# A minibinder against an MpsC domain, variant by variant

The target was the Na+-translocating membrane potential-generating system MpsC domain-containing protein from Bacillaceae.

Target sequence: MNSSFKKQLSQLYNDINQEIYSAGVSKQTIDIQDNRIVIFAQTKRSPLISVLSERYSELTLSVDGALVMEYKLRLKENIEKRFGVKVNTIFKDYDSTSEHACTVIYLEQSLGI

Starting binder sequence: SKSGDGDRPAQSNADRGISLLAGIIRSVPPDAELNRLLKELEDMVAKGATVKALLKKWGKVMAALALFIIRQDQ

In silico complex, binder last:
């Protein structure tokens, strides 16, 4: 069940990443302990956004913030619907320079896996 | 109460990003393609397009702005 849960979560994370960043993820790892899930991944960022970030940093910061908030909302909704669990909070950050992402999901109760 | 605009952070962030994008496009030298794409995005907002659809179109407008800037810098 743990491997099935990780597989389904991995696919869900990749699907959401595709919808939001128009790219999948690579080098994804999922670590689960009690009620905490940690996802590390790498994902490409459009080179065109790099052009904007040098000149329009306020816009790219706003875009990055909006995308992270939408990502967290979709993760919460889909995890709750698909797995029947309640999500307490999600921390998420993406470093566009290194193309690394980290997502930490706290559930309201342990998965029992 | 969940239908309020202030309680939907994803939609509120999309609206904020669209406003910033519109301001930038207005401030650069006029470009018919950028203005057309921005108008299409604004029309999608007006007709209540989903946040998913808005973010996708927003990304296209962002890409067009980036290409415009690259063209200007050459």
């Amino acid at each position: 069940m743990n491997s099935s849960f990780k597989k389904q979560l991995s696919q869900l994370y990749n699907d959401i990443n595709q919808e939001i960043y128009s790219a999948g993820v690579s080098k994804q790892t999922i670590d689960i302990q009690d009620n905490r899930i940690v996802i590390f991944a790498q994902t490409k960022r459009s080179p065109l956004i790099s052009v904007l970030s040098e000149r329009y940093s306020e816009l790219t910061l706003s875009v990055d913030g909006a995308l992270v908030m939408e990502y967290k909302l979709r993760l919460k909704e889909n995890i709750e619907k698909r797995f029947g669990v309640k999500v307490n909070t999600i921390f998420k950050d993406y470093d566009s320079t290194s193309e690394h992402a980290c997502t930490v999901i706290y559930l309201e109760q342990s998965l029992g896996i | 109460s969940k239908s309020g605009d202030g309680d939907r952070p994803a939609q509120s962030n999309a609206d904020r990003g669209i406003s910033l994008l519109a301001g930038i496009i207005r401030s650069v030298p006029p470009d018919a393609e950028l203005n057309r794409l921005l108008k299409e995005l604004e029309d999608m907002v007006a007709k209540g397009a989903t946040v998913k659809a808005l973010l996708k179109k927003w990304g296209k407008v962002m890409a067009a702005l980036a290409l415009f800037i690259i063209r200007q810098d050459q």

Every structure and binding outcome described here was predicted by computation, and none was measured.

## Helices 1 and 3 on the target's nonpolar surface

Binding after A66I was predicted to be weaker. In the starting binder, this helix 3 alanine rested against the target's L48 and L52, whereas the isoleucine variant could not be placed reliably on the target. Isoleucine branches right beside the backbone and probably needed more room than those leucines left. The starting binder remained the parent sequence, meaning the best design so far, from which the next variant was made.

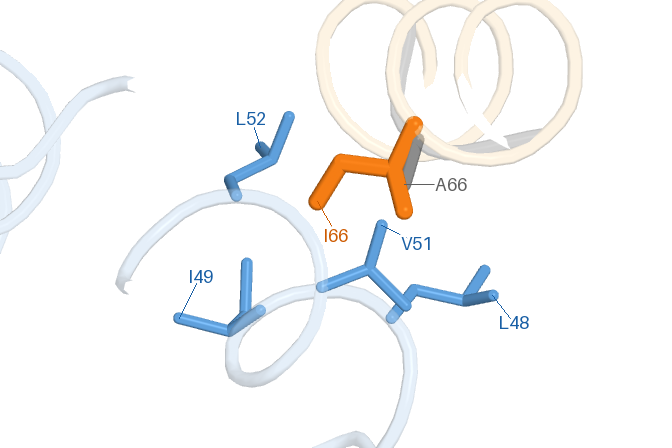
A66I overlaid on the parent's pose, with the old side chain in gray, the new one in orange, and target residues L48, I49, V51 and L52 in blue. In every panel, a dashed line is a polar contact in that particular model; the discussion ignores those that don't recur across predictions.

If tested, P9Q would be expected to come out ahead of the parent sequence. Proline and glutamine both lay against the target's M69, but in the variant the binder's D7 also met the target's L73. Proline cannot donate a backbone hydrogen bond, so replacing it may have let this end of helix 1 settle better. P9Q was carried forward.

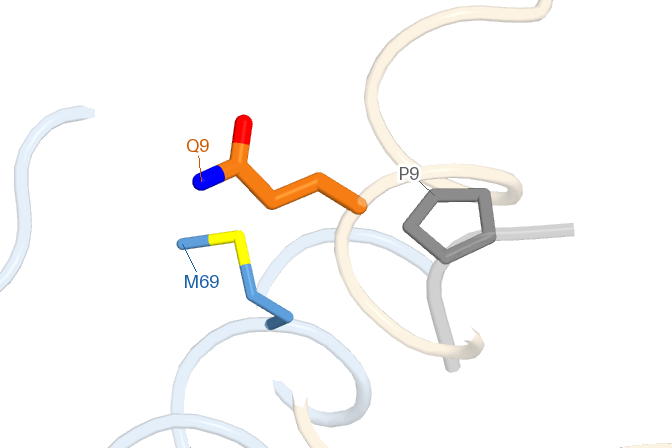
P9Q beside the target's M69.

In silico, the affinity of the variant carrying L55K, L67Q and I69Q declined steeply relative to the parent sequence. The binder's L55 had covered target L67 and E70, its L67 had touched target L48, and its I69 had leaned on target R55 and Y56. The variant had no dependable bound arrangement. Making so much of helix 3 polar probably cost hydrophobic burial, though no single mutation could be blamed.

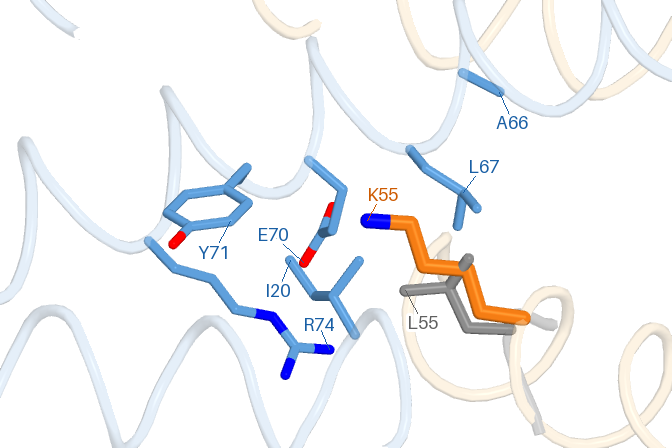
L55K overlaid on the parent's pose, near target I20, L67, E70 and R74.

With L65M, predicted binding weakened sharply. The helix 3 leucine had sat against the target's L52, and with methionine the binder's placement became uncertain. Both side chains are nonpolar and similar in size, which suggested that shape mattered: a flexible, unbranched methionine may have filled this space less snugly.

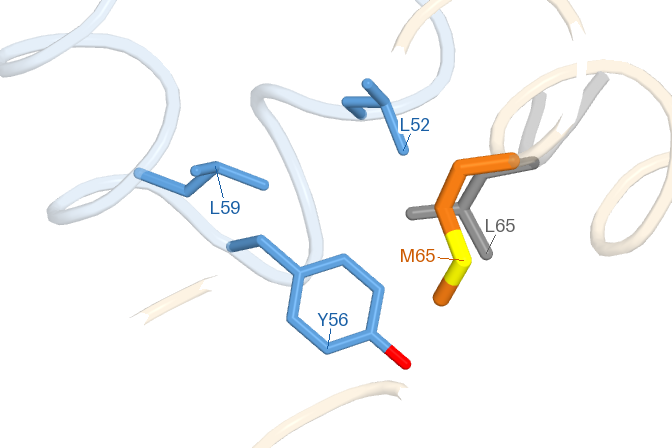
L65M with target L52, Y56 and L59.

Computed affinity for the target after A10V and L65A was greatly reduced. The binder's A10, in helix 1, had touched target M69, and its L65 had touched target L52, but no trustworthy complex emerged for the variant. Losing that leucine was a plausible cause, given the L65M result, although valine, a poor helix former, could have contributed.

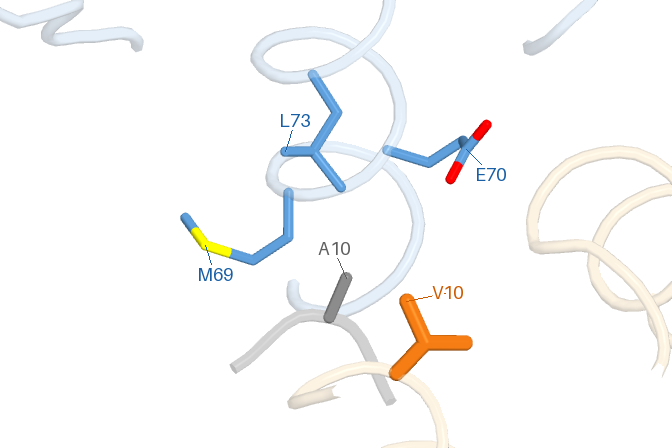
A10V overlaid on the parent's pose, with target M69, E70 and L73.

## The middle of helix 3 and its helix 1 neighbors

Binding after A63W was predicted to be much weaker. The helix 3 alanine had only grazed the target's L48, and the tryptophan variant gave no reliable structure of the complex. The large indole ring may not have fitted there, since a light contact does not guarantee spare room.

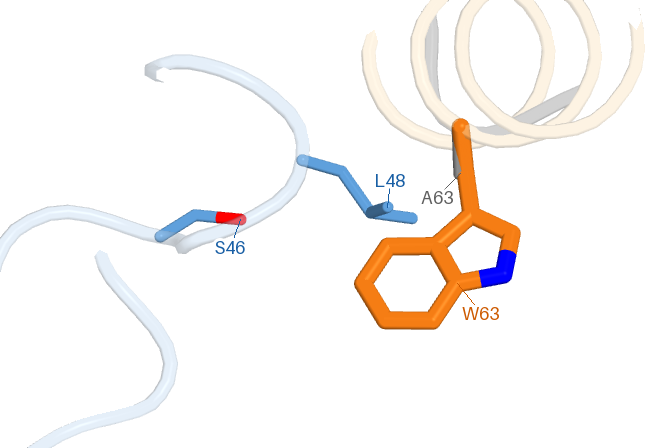
A63W next to target S46 and L48.

If tested, the variant combining D7A, G59Q and A63D would be expected to finish far ahead of the parent sequence. The binder's G59 had made no consistent contact, while Q59 hydrogen-bonded to the backbone of target I20 and lay against target L67. The binder's D63 engaged target L48 more fully than alanine had. In helix 1, A7 only brushed target L73, where aspartate had made a firmer contact, and A10 and N13 lost touch with target M69 and G65, respectively.

Glutamine offered an appealing explanation, since it both reached the target and suits a helix better than glycine, but its effect was not isolated. All three mutations entered the parent sequence.

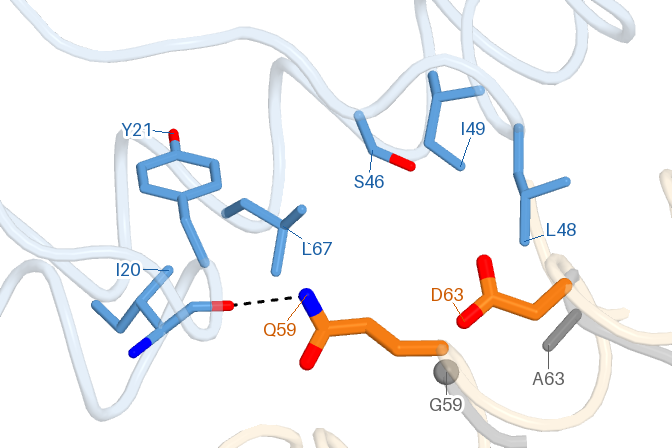
A63D and G59Q with target I20, Y21, S46, L48, I49 and L67.

In silico, the M62Y variant's affinity fell far below that of the parent sequence. The helix 3 methionine had nestled among target I49, L52, L59 and V63. Tyrosine kept those neighbors and added a hydrogen bond to target T60. Elsewhere, binder A66 gained contact with target V51, and binder K52 came near the similarly charged target R74. The contacts alone did not account for so large a drop, but a rigid ring with a polar tip may have strained this nonpolar pocket.

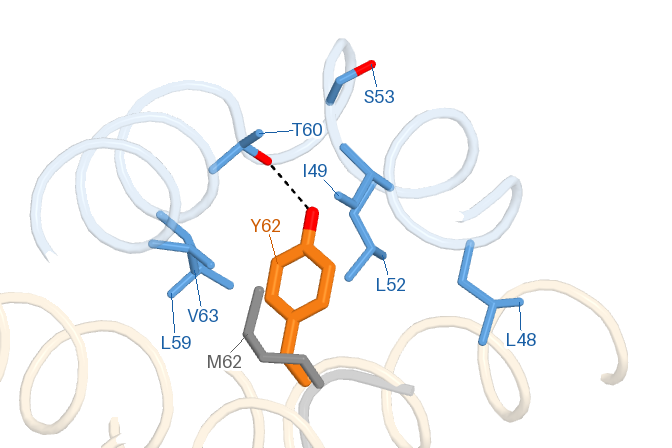
M62Y among target I49, L52, L59, T60 and V63.

With N13G and L21F, modelled binding weakened greatly. In helix 1, N13 had rested on target A66 and L21 on target L59, and the variant could not be positioned with any certainty. Glycine may have loosened the helix, phenylalanine may have crowded the target's leucine, or both.

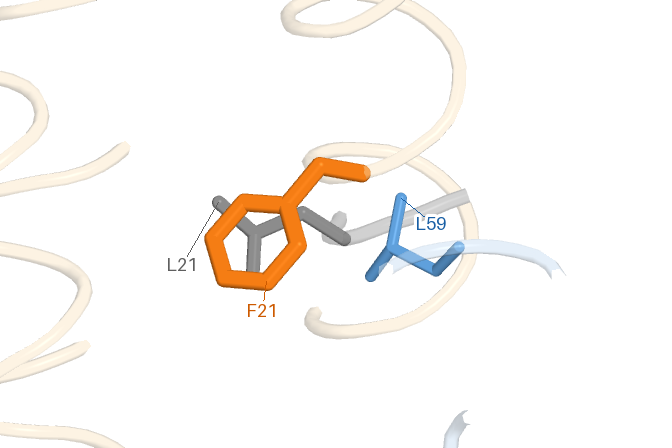
L21F beside the target's L59.

## The ends of helix 3 and the center of helix 1

Predicted affinity for the target after K52N was reduced. The lysine, early in helix 3, had lain along target E70. Asparagine instead hydrogen-bonded to target R74, and the bond from binder Q59 to the backbone of target I20 disappeared. The new polar contact apparently did not repay what was given up.

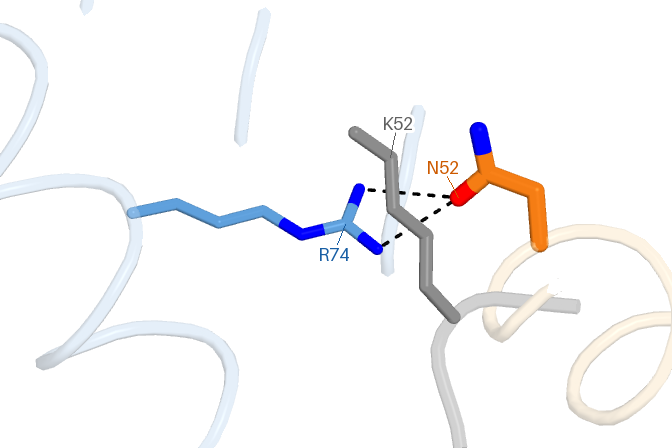
K52N beside target R74, with the parent binder overlaid on the variant's pose.

Binding after A14L, L67N and I70V was predicted to be far weaker. The partners stayed the same: binder residue 14 still skimmed target A66, residue 67 still met target L48, and residue 70 still met target V51. The contacts therefore gave no direct explanation. Possibly a polar asparagine and a smaller valine, both late in helix 3, covered that hydrophobic patch less well.

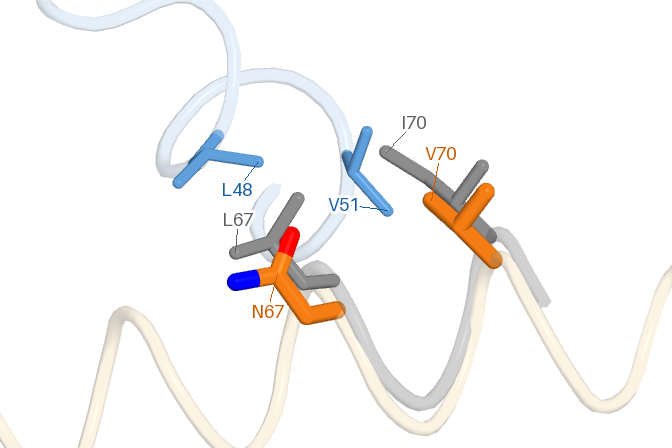
I70V and L67N with target L48 and V51.

If tested, K52H would be expected to come out about level with the parent sequence. Histidine gave up the lysine's contact with target E70, touched target E19 and hydrogen-bonded to target R74. The binder's M62 also reached target T60, and its A66 reached target V51. These gains may simply have offset the loss, and the parent sequence kept its lysine.

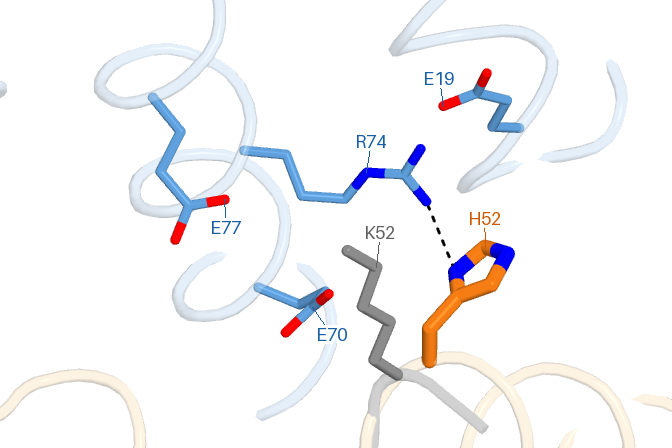
K52H among target E19, E70, R74 and E77.

In silico, the affinity of the variant with G17Y and K52R dropped far beneath that of the parent sequence. The helix 1 glycine had made only glancing contact with target L59 and S62, while tyrosine pressed against target S62, V63 and A66. The binder's residue 52 moved from target E70 to target R74, bringing positive charges together. Repulsion there, or crowding where glycine had let the helices approach closely, could have been responsible.

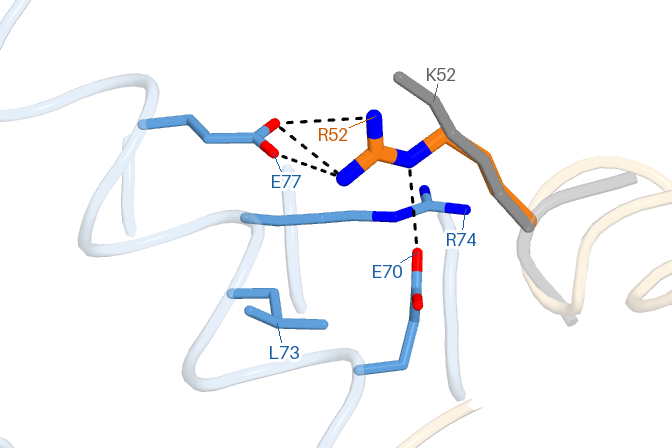
K52R among target E70, L73, R74 and E77.

## The N-terminal stretch of helix 1

With G6Y, predicted binding improved greatly. Glycine had scarcely reached target M69 and L73. Tyrosine lay against target K72 and L73 and hydrogen-bonded to the backbone of I90, in a target strand. The binder's K2 also gained contact with target K76 and T89, and its A10 returned to target M69. Tyrosine probably suited this spot because its ring could cover nonpolar side-chain atoms while its hydroxyl reached a backbone partner. G6Y was carried forward.

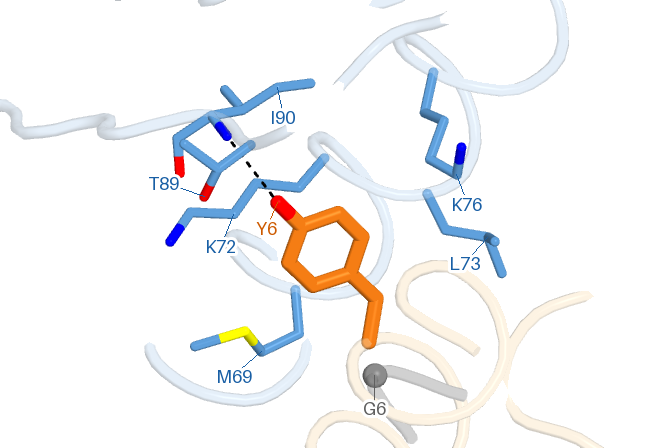
G6Y with target M69, K72, L73, K76, T89 and I90.

Computed affinity for the target after A10L and N13Y was improved. The binder's A10 had touched only target M69, whereas L10 spanned target A66, M69 and E70. Its Y13 kept the asparagine's contacts with target G65 and A66 and added target S62 and M69. Larger side chains plausibly filled the shallow surface left by the target's glycine and alanine.

Other contacts shifted too. For example, binder K56 gained a hydrogen bond to the backbone of target E19, and binder L55 traded target I20 for E70. Both mutations joined the parent sequence, with their separate contributions unknown.

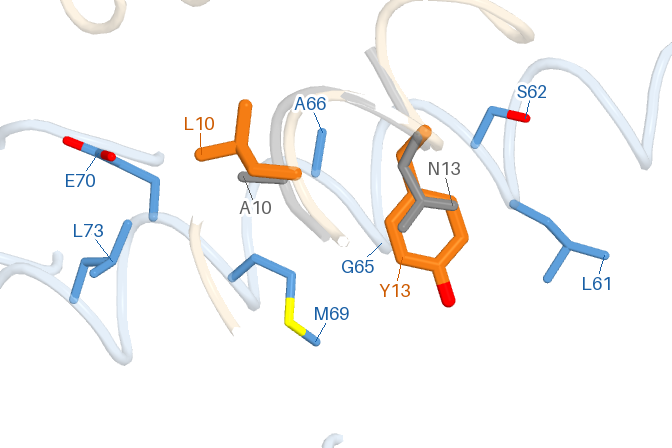
N13Y and A10L with target S62, G65, A66, M69 and E70.

Binding after L10A, Y13H and W58V was predicted to be about the same. Each new side chain covered less of the target. Binder A10 kept target M69 and E70, H13 kept target G65 and A66, and V58 in helix 3 kept target V63 but lost target S62 and A66. Meanwhile, binder K2 and Y6 both gained contact with target K76. That may have compensated, but the contacts did not clearly explain the tie. The parent sequence was unchanged.

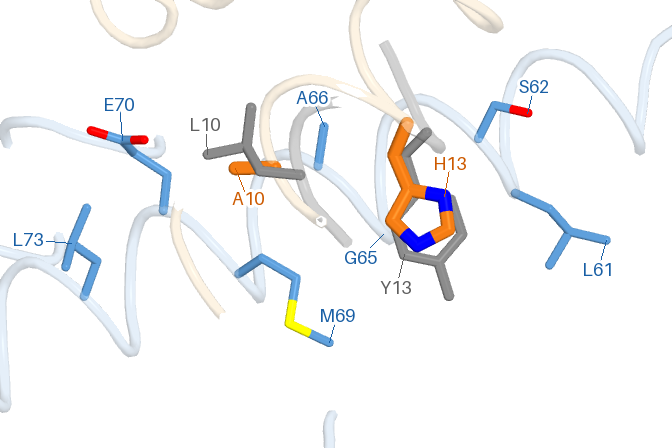
Y13H and L10A with target S62, G65, A66, M69 and E70.

## Charged and nonpolar contacts across both helices

If tested, the variant with L10R, L55A and D63A would be expected to fall behind the parent sequence. The binder's R10 kept the leucine's partners, reached target L73 and formed a salt bridge with target E70. In helix 3, however, A55 hardly reached target L67, where leucine had covered both that residue and E70, and A63 only grazed target L48. Among other shifts, binder K56 lost its bond to the backbone of target E19. The thinner helix 3 surface may have outweighed any benefit from the salt bridge.

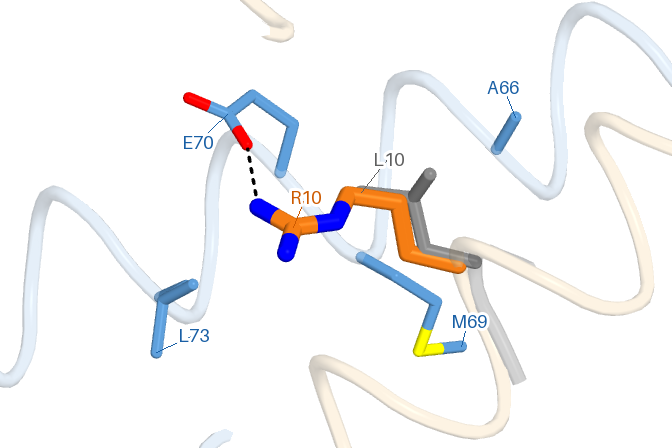
L10R with target A66, M69, E70 and L73.

In silico, the affinity of the variant carrying L21A, Q59M and D73L declined relative to the parent sequence. The binder's A21 retained only a faint contact with target L59. Its M59 touched target I49, V63 and L67 but gave up the glutamine's hydrogen bond to the backbone of target I20. Its L73 could not replace the aspartate's salt bridge with target R55, and its K56 again lost the bond to target E19. The added nonpolar contact seemingly did not make up for these losses, although their individual costs were not separated.

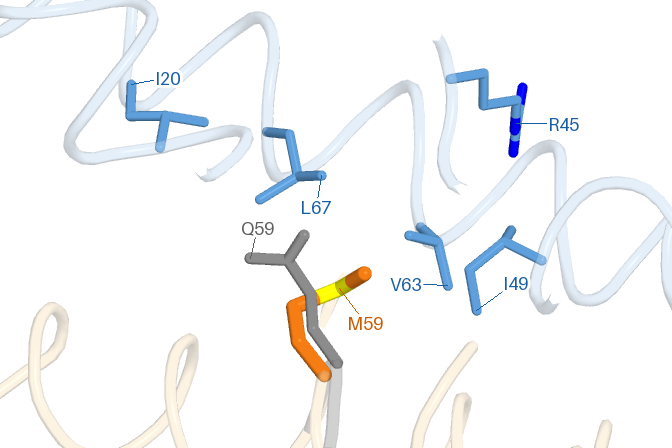
Q59M among target I20, R45, I49, V63 and L67.

## The interface as a whole

The best design overall was the parent sequence formed when A10L and N13Y were added. It differed from the start by G6Y, D7A, P9Q, A10L, N13Y, G59Q and A63D, and it was predicted to bind far better, with a confidently modelled interface.

Final binder sequence: SKSGDYARQLQSYADRGISLLAGIIRSVPPDAELNRLLKELEDMVAKGATVKALLKKWQKVMDALALFIIRQDQ

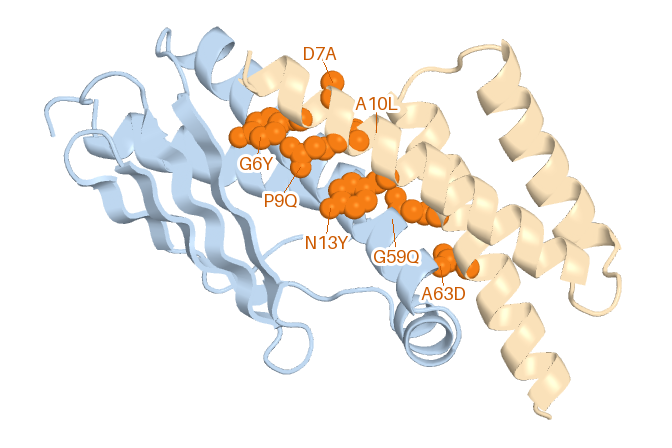
The whole final complex, with the target in pale blue, the binder in pale orange, and the side chains that differ from the start as orange spheres.

The predictions favored a closely fitted nonpolar core on binder helix 3: methionine at 62, leucine at 65 and a small alanine at 66, facing the patch around target L48, L52, L59 and V63. Hydrophobic side chains at binder positions 21, 55, 67, 69 and 70 also seemed preferable, though these were changed only in combinations.

Around that core, the predictions favored side chains that combined surface contact with a hydrogen bond to the target's backbone, clearly so for binder Y6 and possibly for Q59. They also preferred glutamine to proline at binder position 9, and leucine with tyrosine at 10 and 13, although a variant with smaller residues at 10, 13 and 58 did about as well. At the rim of the final model, binder R16, K52 and D73 paired with the opposite charges of target E58, E19 and R55.

The predictions disfavored tyrosine at binder position 62, tryptophan at 63, methionine at 65, isoleucine at 66 and asparagine at 52, along with combinations that made the nonpolar face of helix 3 polar or put a bulky ring at 17. An extra hydrogen bond or salt bridge did not ensure better predicted binding, and appeared to help only when the surrounding fit was preserved.